Biochemist: The target is an SLH domain-containing protein from Eubacteriales, possibly just one domain of it.

Target sequence: MEQGLTDTFHPDTPATRADTVTYLWKLAGKPSANDTVTFTDVAPGTEYADAVAWAVEQGITSGTSATTFSPDTTCTRGQIVTFLYRNFAE

The starting antibody Fv: VH: QVQLVQSGAEVKKPGSSVKVSCKASGGTFSKSFFSWVRQAPGQGLEWMGRITVKSGIANYAQKFQGRVTITADKSTSTAYMELSSLRSEDTAVYYCARDEKVRLGGSYILAMAVWGQGTAVTVSS VL: DIQMTQSPSSLSASVGDRVTITCRASQSVSEFLSWYQQKPGKAPKLLIYAADNLQSGVPSRFSGSGSGTDFTLTITSLQPEDFATYYCQQSFGFGVTFGQGTKVEIK

Computed backbone of the complex, before any changes:
Amino acid sequence: MEQGLTDTFHPDTPATRADTVTYLWKLAGKPSANDTVTFTDVAPGTEYADAVAWAVEQGITSGTSATTFSPDTTCTRGQIVTFLYRNFAE
Amino acid sequence: QVQLVQSGAEVKKPGSSVKVSCKASGGTFSKSFFSWVRQAPGQGLEWMGRITVKSGIANYAQKFQGRVTITADKSTSTAYMELSSLRSEDTAVYYCARDEKVRLGGSYILAMAVWGQGTAVTVSS
Amino acid sequence: DIQMTQSPSSLSASVGDRVTITCRASQSVSEFLSWYQQKPGKAPKLLIYAADNLQSGVPSRFSGSGSGTDFTLTITSLQPEDFATYYCQQSFGFGVTFGQGTKVEIK
């Protein structure tokens, strides 16, 4: 497991959807998104806006509607832990 | 026309592993998404996970934590699912499916548009 | 996890009947819902994606509706080839789950 992952992501602390995709995006090396993804509740130019676009494009997660992402809503922790362990453990 | 051809049926002992292949023809493999779904005898469909071929990142169902690994080989246009520590309740038909990314407003939905023929895996002593 | 509950578990109907199958999610999945048909011994087949979009090659007698937690698959004139099991499937957020299935039998 990468050192920064365990220090930053605590299973008992609520993580927002924006926090979660930003964390995954940073672990993946901050990749660029190729497709346009726009949500009315995600401001352009924020750091998590890039992470949201990447995560949705890559099929990692979806929006909460056709036009919203709900960046401040908390995530289901079981899916996050499984994803982190399987994709980023070394 | 995208087609998915899976490897043949397998009979396995408890505690062993199985690796099922899914060869894709047609479409652009490197831009594709592949899901794995299983179906135990007489039961419904169960999603196991999905790989995004471009990134190599897999997303797994929580139920299979620590036991499933989904990979893709761009050079052979083949997706793989490996399930370890097999138990009798893992007896099922295992399907691969190519997810299609479809625009939905400012976002996308993935739907399993093309399916392989299924691979029967039997786990018995 | 988001639970998907289908109703009814099974039904019998005559050729020409209108058939309605419902799917209820334990929390909102917005429009991130698809419907599949599975015939015995065959792989599932995508019918409807994003709640109400008909997949290419699927007969127009099939339609979907709903958003949020309550979804419906309708067959407006049931044909003999429509006997099958139907599954709803959500793809909201990080996970994917299927409903338990609805078996449609032709009288």
């Amino acid at each position: 497991m990468e050192q920064g992952l365990t220090d930053t992501f605590h299973p008992d602390t609520p993580a927002t959807r924006a926090d979660t995709v930003t964390y995954l995006w940073k672990l993946a090396g901050k990749p660029s998104a190729n497709d346009t993804v726009t949500f009315t509740d995600v401001a352009p130019g924020t750091e998590y806006a890039d992470a949201v676009a990447w995560a949705v494009e890559q099929g990692i997660t979806s929006g909460t509607s056709a036009t919203t992402f709900s960046p401040d809503t908390t995530c289901t922790r079981g899916q996050i832990v499984t994803f982190l362990y399987r994709n980023f453990a070394e | 026309q995208v087609q998915l051809v899976q490897s043949g049926a397998e009979v396995k002992k408890p505690g062993s592993s199985v690796k099922v292949s899914c060869k894709a023809s047609g479409g652009t493999f490197s831009k594709s998404f592949f899901s794995w779904v299983r179906q135990a005898p007489g039961q419904g469909l169960e999603w196991m996970g999905r790989i995004t071929v471009k990134s190599g990142i897999a997303n797994y169902a929580q139920k299979f934590q620590g036991r499933v690994t989904i990979t893709a080989d761009k050079s052979t246009s083949t997706a793989y699912m490996e399930l370890s520590s097999l138990r009798s309740e893992d007896t099922a038909v295992y399907y691969c499916a190519r997810d299609e990314k479809v625009r939905l407003g400012g976002s996308y939905i993935l739907a399993m548009a093309v399916w392989g023929q299924g691979t029967a895996v039997t786990v018995s002593s | 996890d988001i639970q998907m509950t289908q109703s009814p578990s099974s039904l019998s109907a005559s050729v020409g009947d209108r058939v309605t199958i419902t799917c209820r999610a334990s929390q909102s999945v917005s429009e991130f819902l698809s419907w599949y048909q599975q015939k015995p011994g065959k792989a599932p087949k995508l019918l409807i994606y994003a709640a109400d979009n008909l997949q290419s090659g699927v007969p127009s007698r099939f339609s979907g509706s709903g958003s949020g937690t309550d979804f419906t698959l309708t067959i407006t004139s049931l044909q003999p080839e429509d006997f099958a099991t139907y599954y709803c499937q959500q793809s909201f957020g990080f996970g994917v789950t299927f409903g338990q299935g609805t078996k449609v039998e032709i009288k």

What is the site like?

Structural biologist: It spans several helices and neighboring loops. Binder residues carry HC or LC, for heavy or light chain, numbered sequentially along each; unprefixed residues are the target's. Every structure and binding effect here is inferred by computation, not observed.

Biochemist: Any binding penalty from HC Ser55 to Ala?

Structural biologist: None; the prediction is a large bonus. The starting design has no reliable pose, whereas this one settles with HC Ala55, in CDR-H2, against Gln58. A methyl may be easier to bury there than a hydroxyl, though there are no earlier contacts to compare. This becomes the current lead.

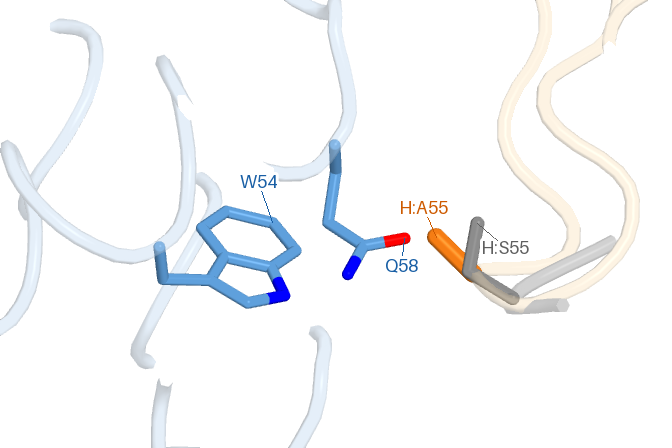
HC Ser55 to Ala near Trp54 and Gln58, with the old side chain gray, the new one orange and target residues blue. Dashes in these pictures mark polar contacts in a single prediction; the text goes by what most predictions agree on, which may be fewer bonds.

Biochemist: Does LC Phe94 to Leu make the association less stable?

Structural biologist: Yes, far less stable in the model. The ring of LC Phe94, in CDR-L3, rests against Thr20, Val21, Ile60, Thr61 and Cys75. With leucine, no dependable pose emerges, so greasiness alone appears insufficient for this patch.

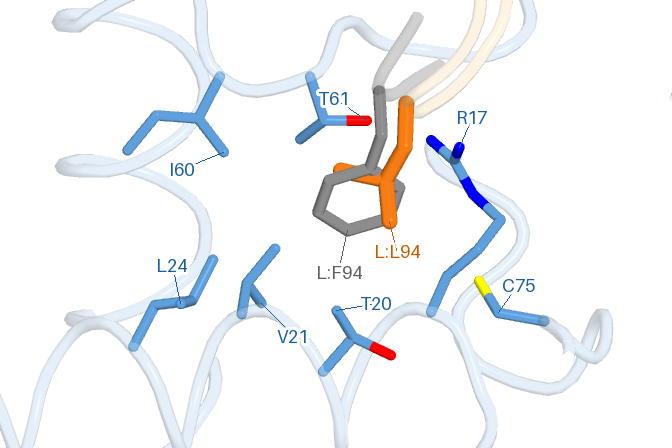
LC Phe94 to Leu, with Thr20, Val21, Ile60, Thr61 and Cys75.

Biochemist: Is HC Gly105 to Trp beneficial, detrimental or neutral?

Structural biologist: Strongly detrimental, by prediction. HC Gly105, in CDR-H3, only grazes Ala66, and the mutant cannot be placed with confidence. The indole may be too bulky, or the loop may need glycine's flexibility.

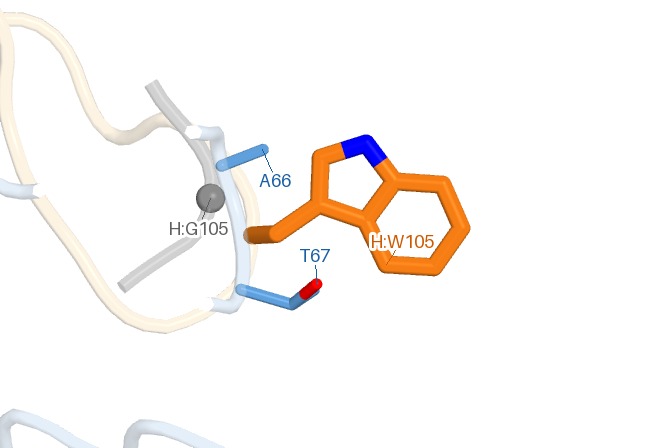
HC Gly105 to Trp beside Ala66 and Thr67.

Biochemist: Does HC Arg103 to Gly bring stronger binding than the current lead's?

Structural biologist: No, predicted binding weakens sharply. HC Arg103 forms a salt bridge from CDR-H3 to Asp35. Glycine removes the charge and probably loosens the loop, and the pose becomes uncertain.

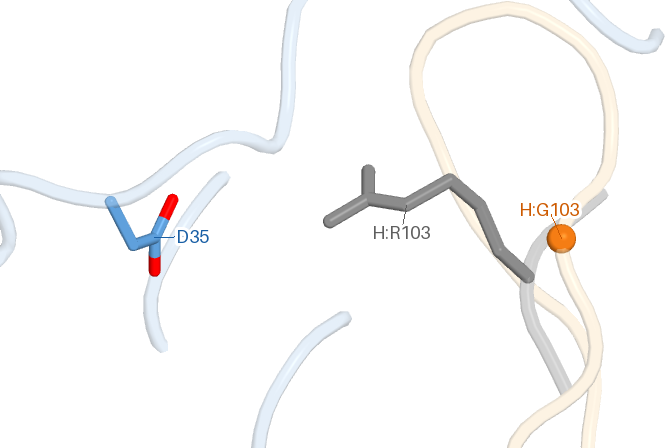
HC Arg103 to Gly, with Asp35.

Biochemist: Does HC Leu110 to Tyr carry a penalty?

Structural biologist: None is predicted, and no bonus either. Both CDR-H3 side chains lie against Gly59. Tyrosine adds hydrogen bonds to the backbone of Val56, Glu57 and Gly59, and HC Lys101 now leans on Glu57. The new bonds may merely replace bonds to water. The current lead stays.

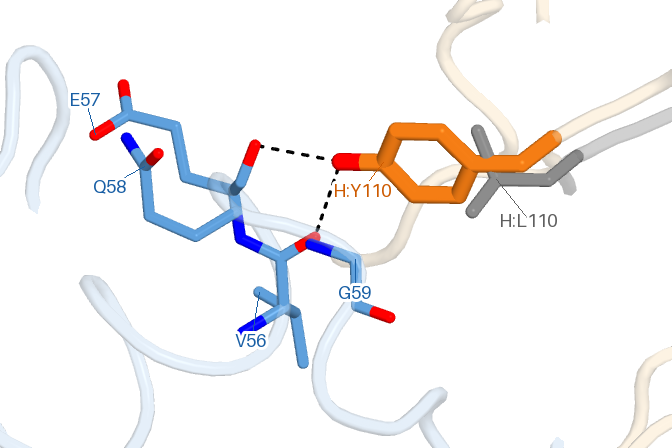
HC Leu110 to Tyr alongside Val56, Glu57, Gln58 and Gly59.

Biochemist: Is the association less stable with LC Ser30 to Thr?

Structural biologist: Yes, the computed loss is large. LC Ser30, in CDR-L1, just brushes Thr64, Ser65 and Ala66, yet threonine leaves no trustworthy pose. Such light contacts don't explain so much from one added methyl.

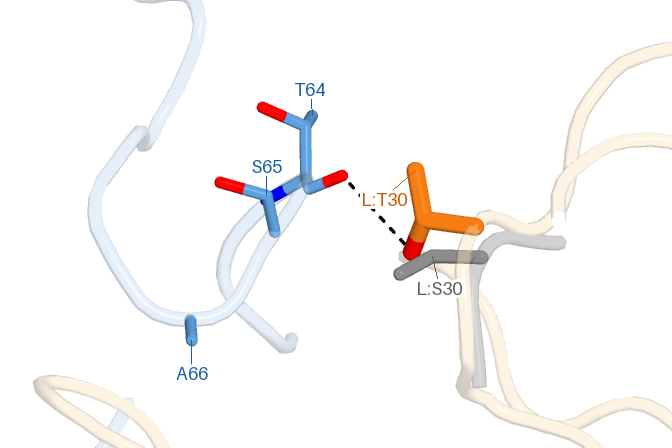
LC Ser30 to Thr near Thr64, Ser65 and Ala66.

Biochemist: Choose a label for HC Gly106 to Ser: beneficial, detrimental or neutral.

Structural biologist: Neutral, in the model. This CDR-H3 position keeps its main-chain hydrogen bond with the backbone of Ala66. Serine also meets Phe39 and bonds to the backbone of Thr38, but the cost of stripping water from its hydroxyl may cancel that gain. We keep glycine.

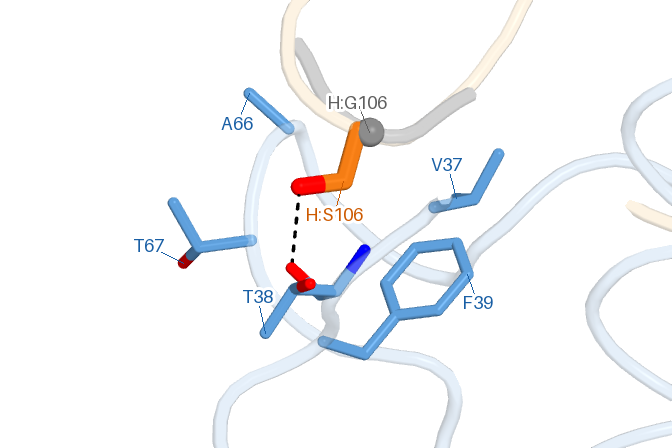
HC Gly106 to Ser, with Thr38, Phe39 and Ala66.

Biochemist: Does LC Phe94 to Ser strengthen binding?

Structural biologist: No, binding is predicted to weaken. Serine gives up the ring's broad contact, only skimming Ile60 and Thr61, and the pose shifts. HC Asn59 and HC Lys101 lose their bonds to the backbones of Ile60 and Glu57, respectively, and HC Lys101 takes over the Asp35 salt bridge from HC Arg103. HC Lys54 gains a bond to Asn34 and HC Leu104 settles on Ala66, apparently without making up the difference.

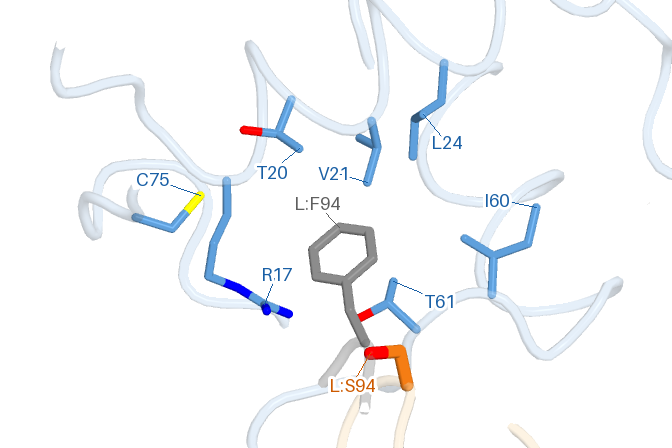
LC Phe94 to Ser amid Thr20, Val21, Ile60, Thr61 and Cys75.

Biochemist: Any penalty from HC Asn59 to Tyr?

Structural biologist: Yes, a predicted penalty. The amide of HC Asn59, in CDR-H2, hydrogen-bonds to the backbone of Ile60. Tyrosine trades that for contact with Val81, which suggests that satisfying the backbone matters more here than adding nonpolar surface.

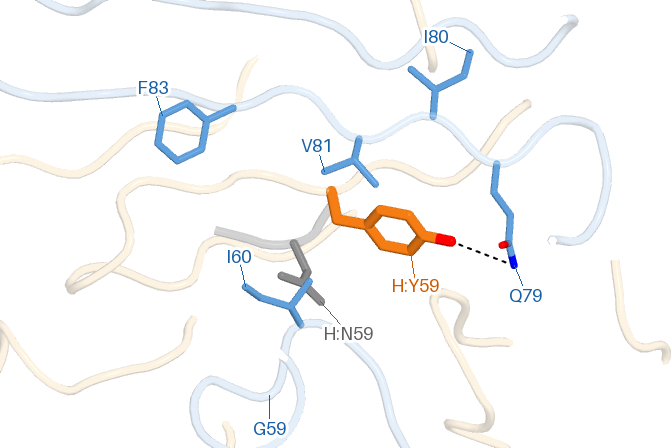
HC Asn59 to Tyr, with Gly59, Ile60, Val81 and Phe83.

Biochemist: Does LC Gly93 to Arg destabilize the association?

Structural biologist: Yes, severely, according to the prediction. The backbone of LC Gly93, in CDR-L3, hydrogen-bonds to Thr61 and Ser62, including the main chain of Ser62. Arginine yields no convincing pose, plausibly because so close an approach leaves no room for a long side chain.

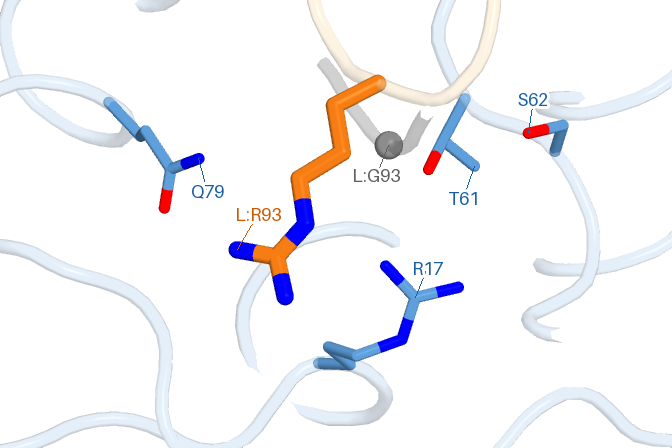
LC Gly93 to Arg near Arg17, Thr61, Ser62 and Gln79.

Biochemist: Which label fits LC Ser30 to Asp: beneficial, detrimental or neutral?

Structural biologist: Detrimental, as modelled, though less so than threonine. Aspartate presses on Ser65, where serine only brushed the loop, while the salt bridge from HC Arg103 to Asp35 disappears. Both replacements are larger than serine, so extra bulk here may disturb the wider fit.

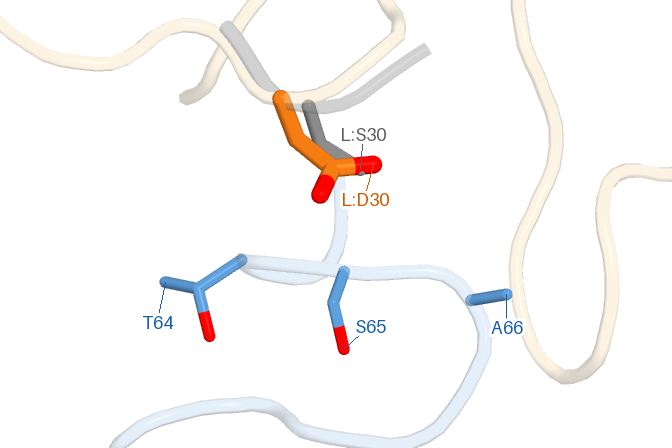
LC Ser30 to Asp beside Thr64, Ser65 and Ala66.

Biochemist: Does HC Gly106 to Ala bind more strongly than the current lead?

Structural biologist: Yes, stronger binding is predicted. The backbone bond with Ala66 remains, and the new methyl nestles against Thr38 and Phe39. Compared with serine, alanine presumably fills the space without a hydroxyl to desolvate. This is now the current lead.

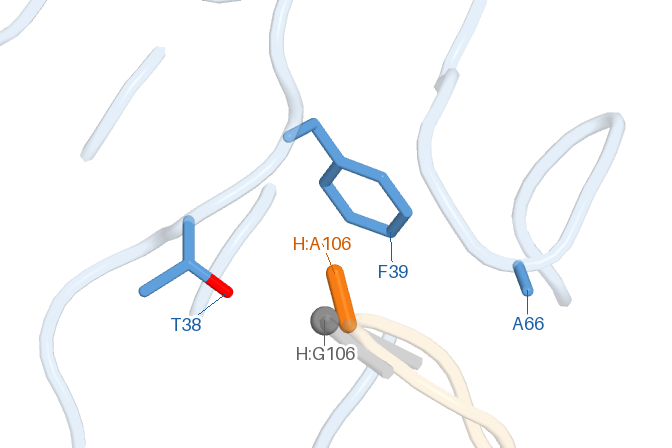
HC Gly106 to Ala, with Thr38, Phe39 and Ala66.

Biochemist: Is there a penalty for LC Phe94 to Asn?

Structural biologist: None is computed, and no bonus either. Asparagine abandons the ring's patch, which here includes Gln79, apart from glancing contact with Ile60 and Thr61. The pose shifts: HC Arg50 loses its bond to Gly59, and HC Thr52 lets go of Gln58. Instead, HC Phe33 meets Gly59, HC Lys54 meets Gln58, and HC Lys101 bonds to the backbone of Val56. These may compensate, but the contacts don't explain why asparagine fares better than leucine or serine, which were tried in an earlier lead. Phenylalanine stays.

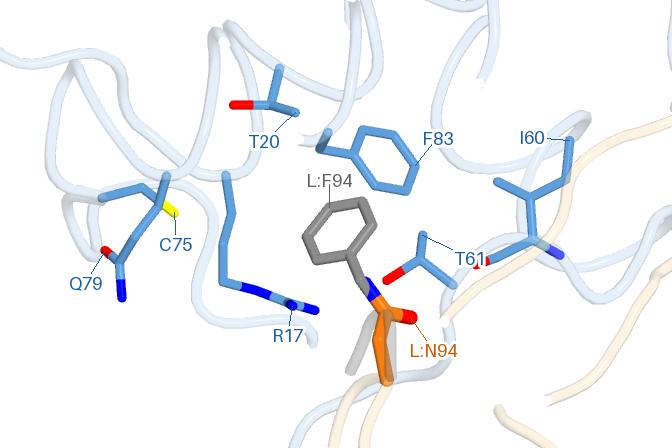
LC Phe94 to Asn among Thr20, Ile60, Thr61, Cys75 and Gln79.

Biochemist: Does HC Arg50 to Asn make the complex less stable?

Structural biologist: Yes, predicted stability falls. HC Arg50 reaches from CDR-H2 to hydrogen-bond with the backbone of Gly59. Asparagine makes no lasting contact with the target, probably because it is too short.

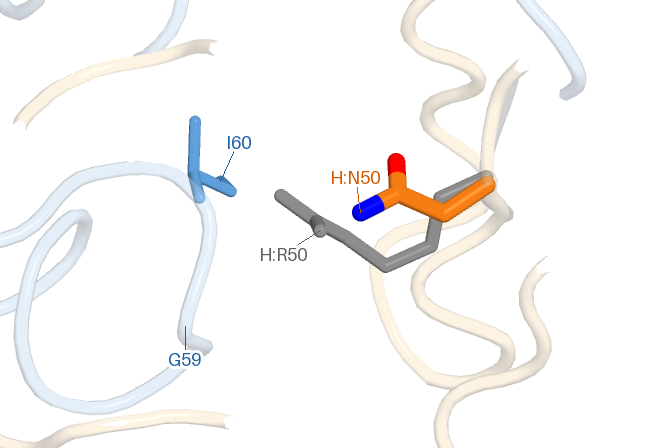
HC Arg50 to Asn, with Gly59 and Ile60.

Biochemist: Beneficial, detrimental or neutral for HC Leu104 to Tyr?

Structural biologist: Neutral, by prediction. In CDR-H3, leucine hardly reaches Ala66, while tyrosine lies against it. Elsewhere, the backbones of HC Ala58 and HC Val68 bond to Asn87 and Arg86, respectively, and HC Tyr60 meets Arg86, but LC Phe94 loses Val21. The current lead is unchanged.

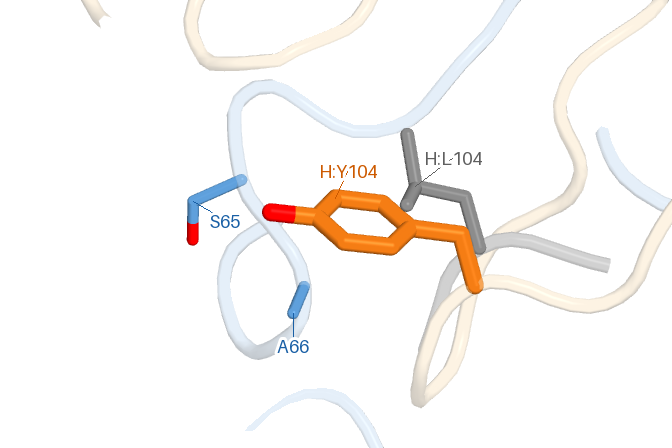
HC Leu104 to Tyr near Ser65 and Ala66.

Biochemist: Do HC Arg103 to Tyr and HC Ser107 to Pro together give stronger binding?

Structural biologist: No, modelled binding is much weaker. In the current lead, HC Arg103 pairs with Asp35, while HC Ser107 touches Phe39 and bonds to the backbone of Gly63. The double mutant has no reliable pose. Tyrosine lacks the charge, and proline cannot donate a hydrogen bond and constrains CDR-H3; either or both could be responsible.

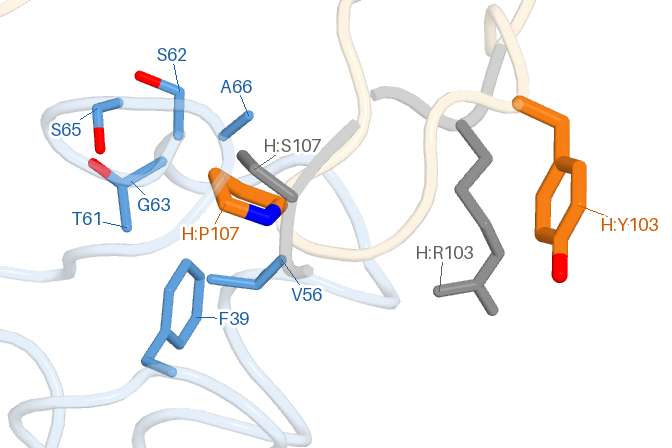
HC Arg103 to Tyr and HC Ser107 to Pro, laid onto the earlier design's pose, with Phe39, Val56, Ser62 and Gly63.

Biochemist: Any penalty from combining HC Thr52 to Ser with HC Lys54 to Glu?

Structural biologist: None; the pair brings a predicted bonus. In CDR-H2, HC Thr52 rests on Gln58 and bonds to its backbone, whereas serine hydrogen-bonds to its side chain. HC position 54 only grazes Gln58, before and after the charge reversal. A better polar fit or altered electrostatics could be at work, and neither mutation can take the credit alone. Both enter the current lead.

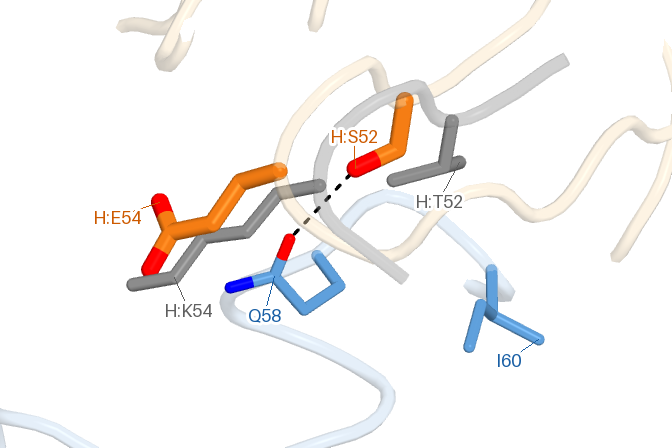
HC Thr52 to Ser and HC Lys54 to Glu, with Gln58 and Ile60.

Biochemist: In this background, does HC Leu104 to Tyr make the association less stable?

Structural biologist: No, computed stability is about the same. Tyrosine again turns a faint contact with Ala66 into a fuller one, which seems to be worth little. Leucine stays.

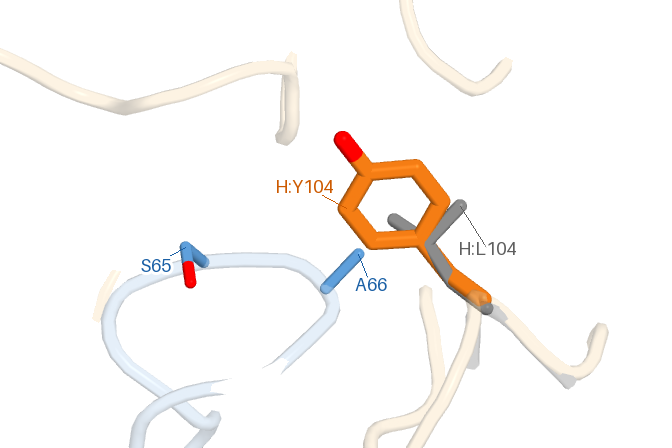
HC Leu104 to Tyr in the updated background, beside Ser65 and Ala66.

Biochemist: Which design is best overall?

Structural biologist: The one with HC Thr52 to Ser, HC Lys54 to Glu, HC Ser55 to Ala and HC Gly106 to Ala. It is predicted to bind far better than the start, though its interface is modelled with only moderate confidence.

Its sequence: VH: QVQLVQSGAEVKKPGSSVKVSCKASGGTFSKSFFSWVRQAPGQGLEWMGRISVEAGIANYAQKFQGRVTITADKSTSTAYMELSSLRSEDTAVYYCARDEKVRLGASYILAMAVWGQGTAVTVSS VL: DIQMTQSPSSLSASVGDRVTITCRASQSVSEFLSWYQQKPGKAPKLLIYAADNLQSGVPSRFSGSGSGTDFTLTITSLQPEDFATYYCQQSFGFGVTFGQGTKVEIK

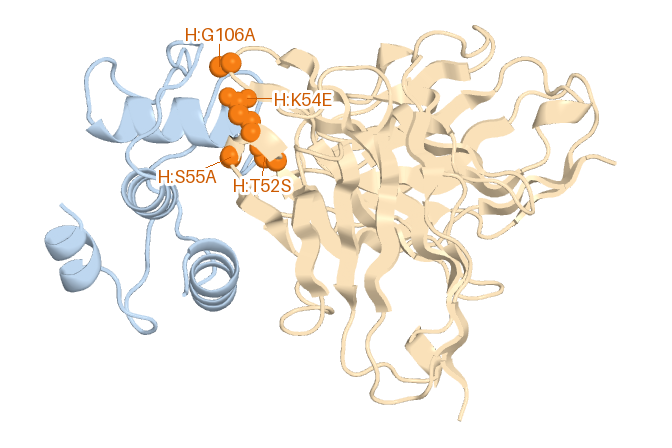
The whole final complex, with the target pale blue, the binder pale orange and side chains that differ from the start as orange spheres.

Biochemist: So what does this target want from a binder?

Structural biologist: The predictions favor small side chains at close approaches: HC Ala55 against Gln58, HC Ala106 against Thr38 and Phe39, and HC Gly105, LC Gly93 and LC Ser30 along the stretch from Thr61 to Ala66. They favor polar partners for the target's backbone, with HC Arg50 at Gly59 and HC Asn59 at Ile60, and a positive charge, HC Arg103, at Asp35. HC Ser52 and HC Glu54 are favored as a pair near Gln58.

LC Phe94 covers Thr20, Ile60 and Thr61, and no replacement tried improves on it, although asparagine matches it in a shifted pose. HC Ile57 against Trp54, Ile60, Phe83 and Asn87, and heavy-chain framework contacts with Arg86, also support the modelled interface but are untested by mutation.

The predictions argue against bulk at the tight positions and against giving up the salt bridge or backbone bonds without compensation. Extra contacts alone, as with tyrosine at HC 104 or HC 110, bring no expected gain.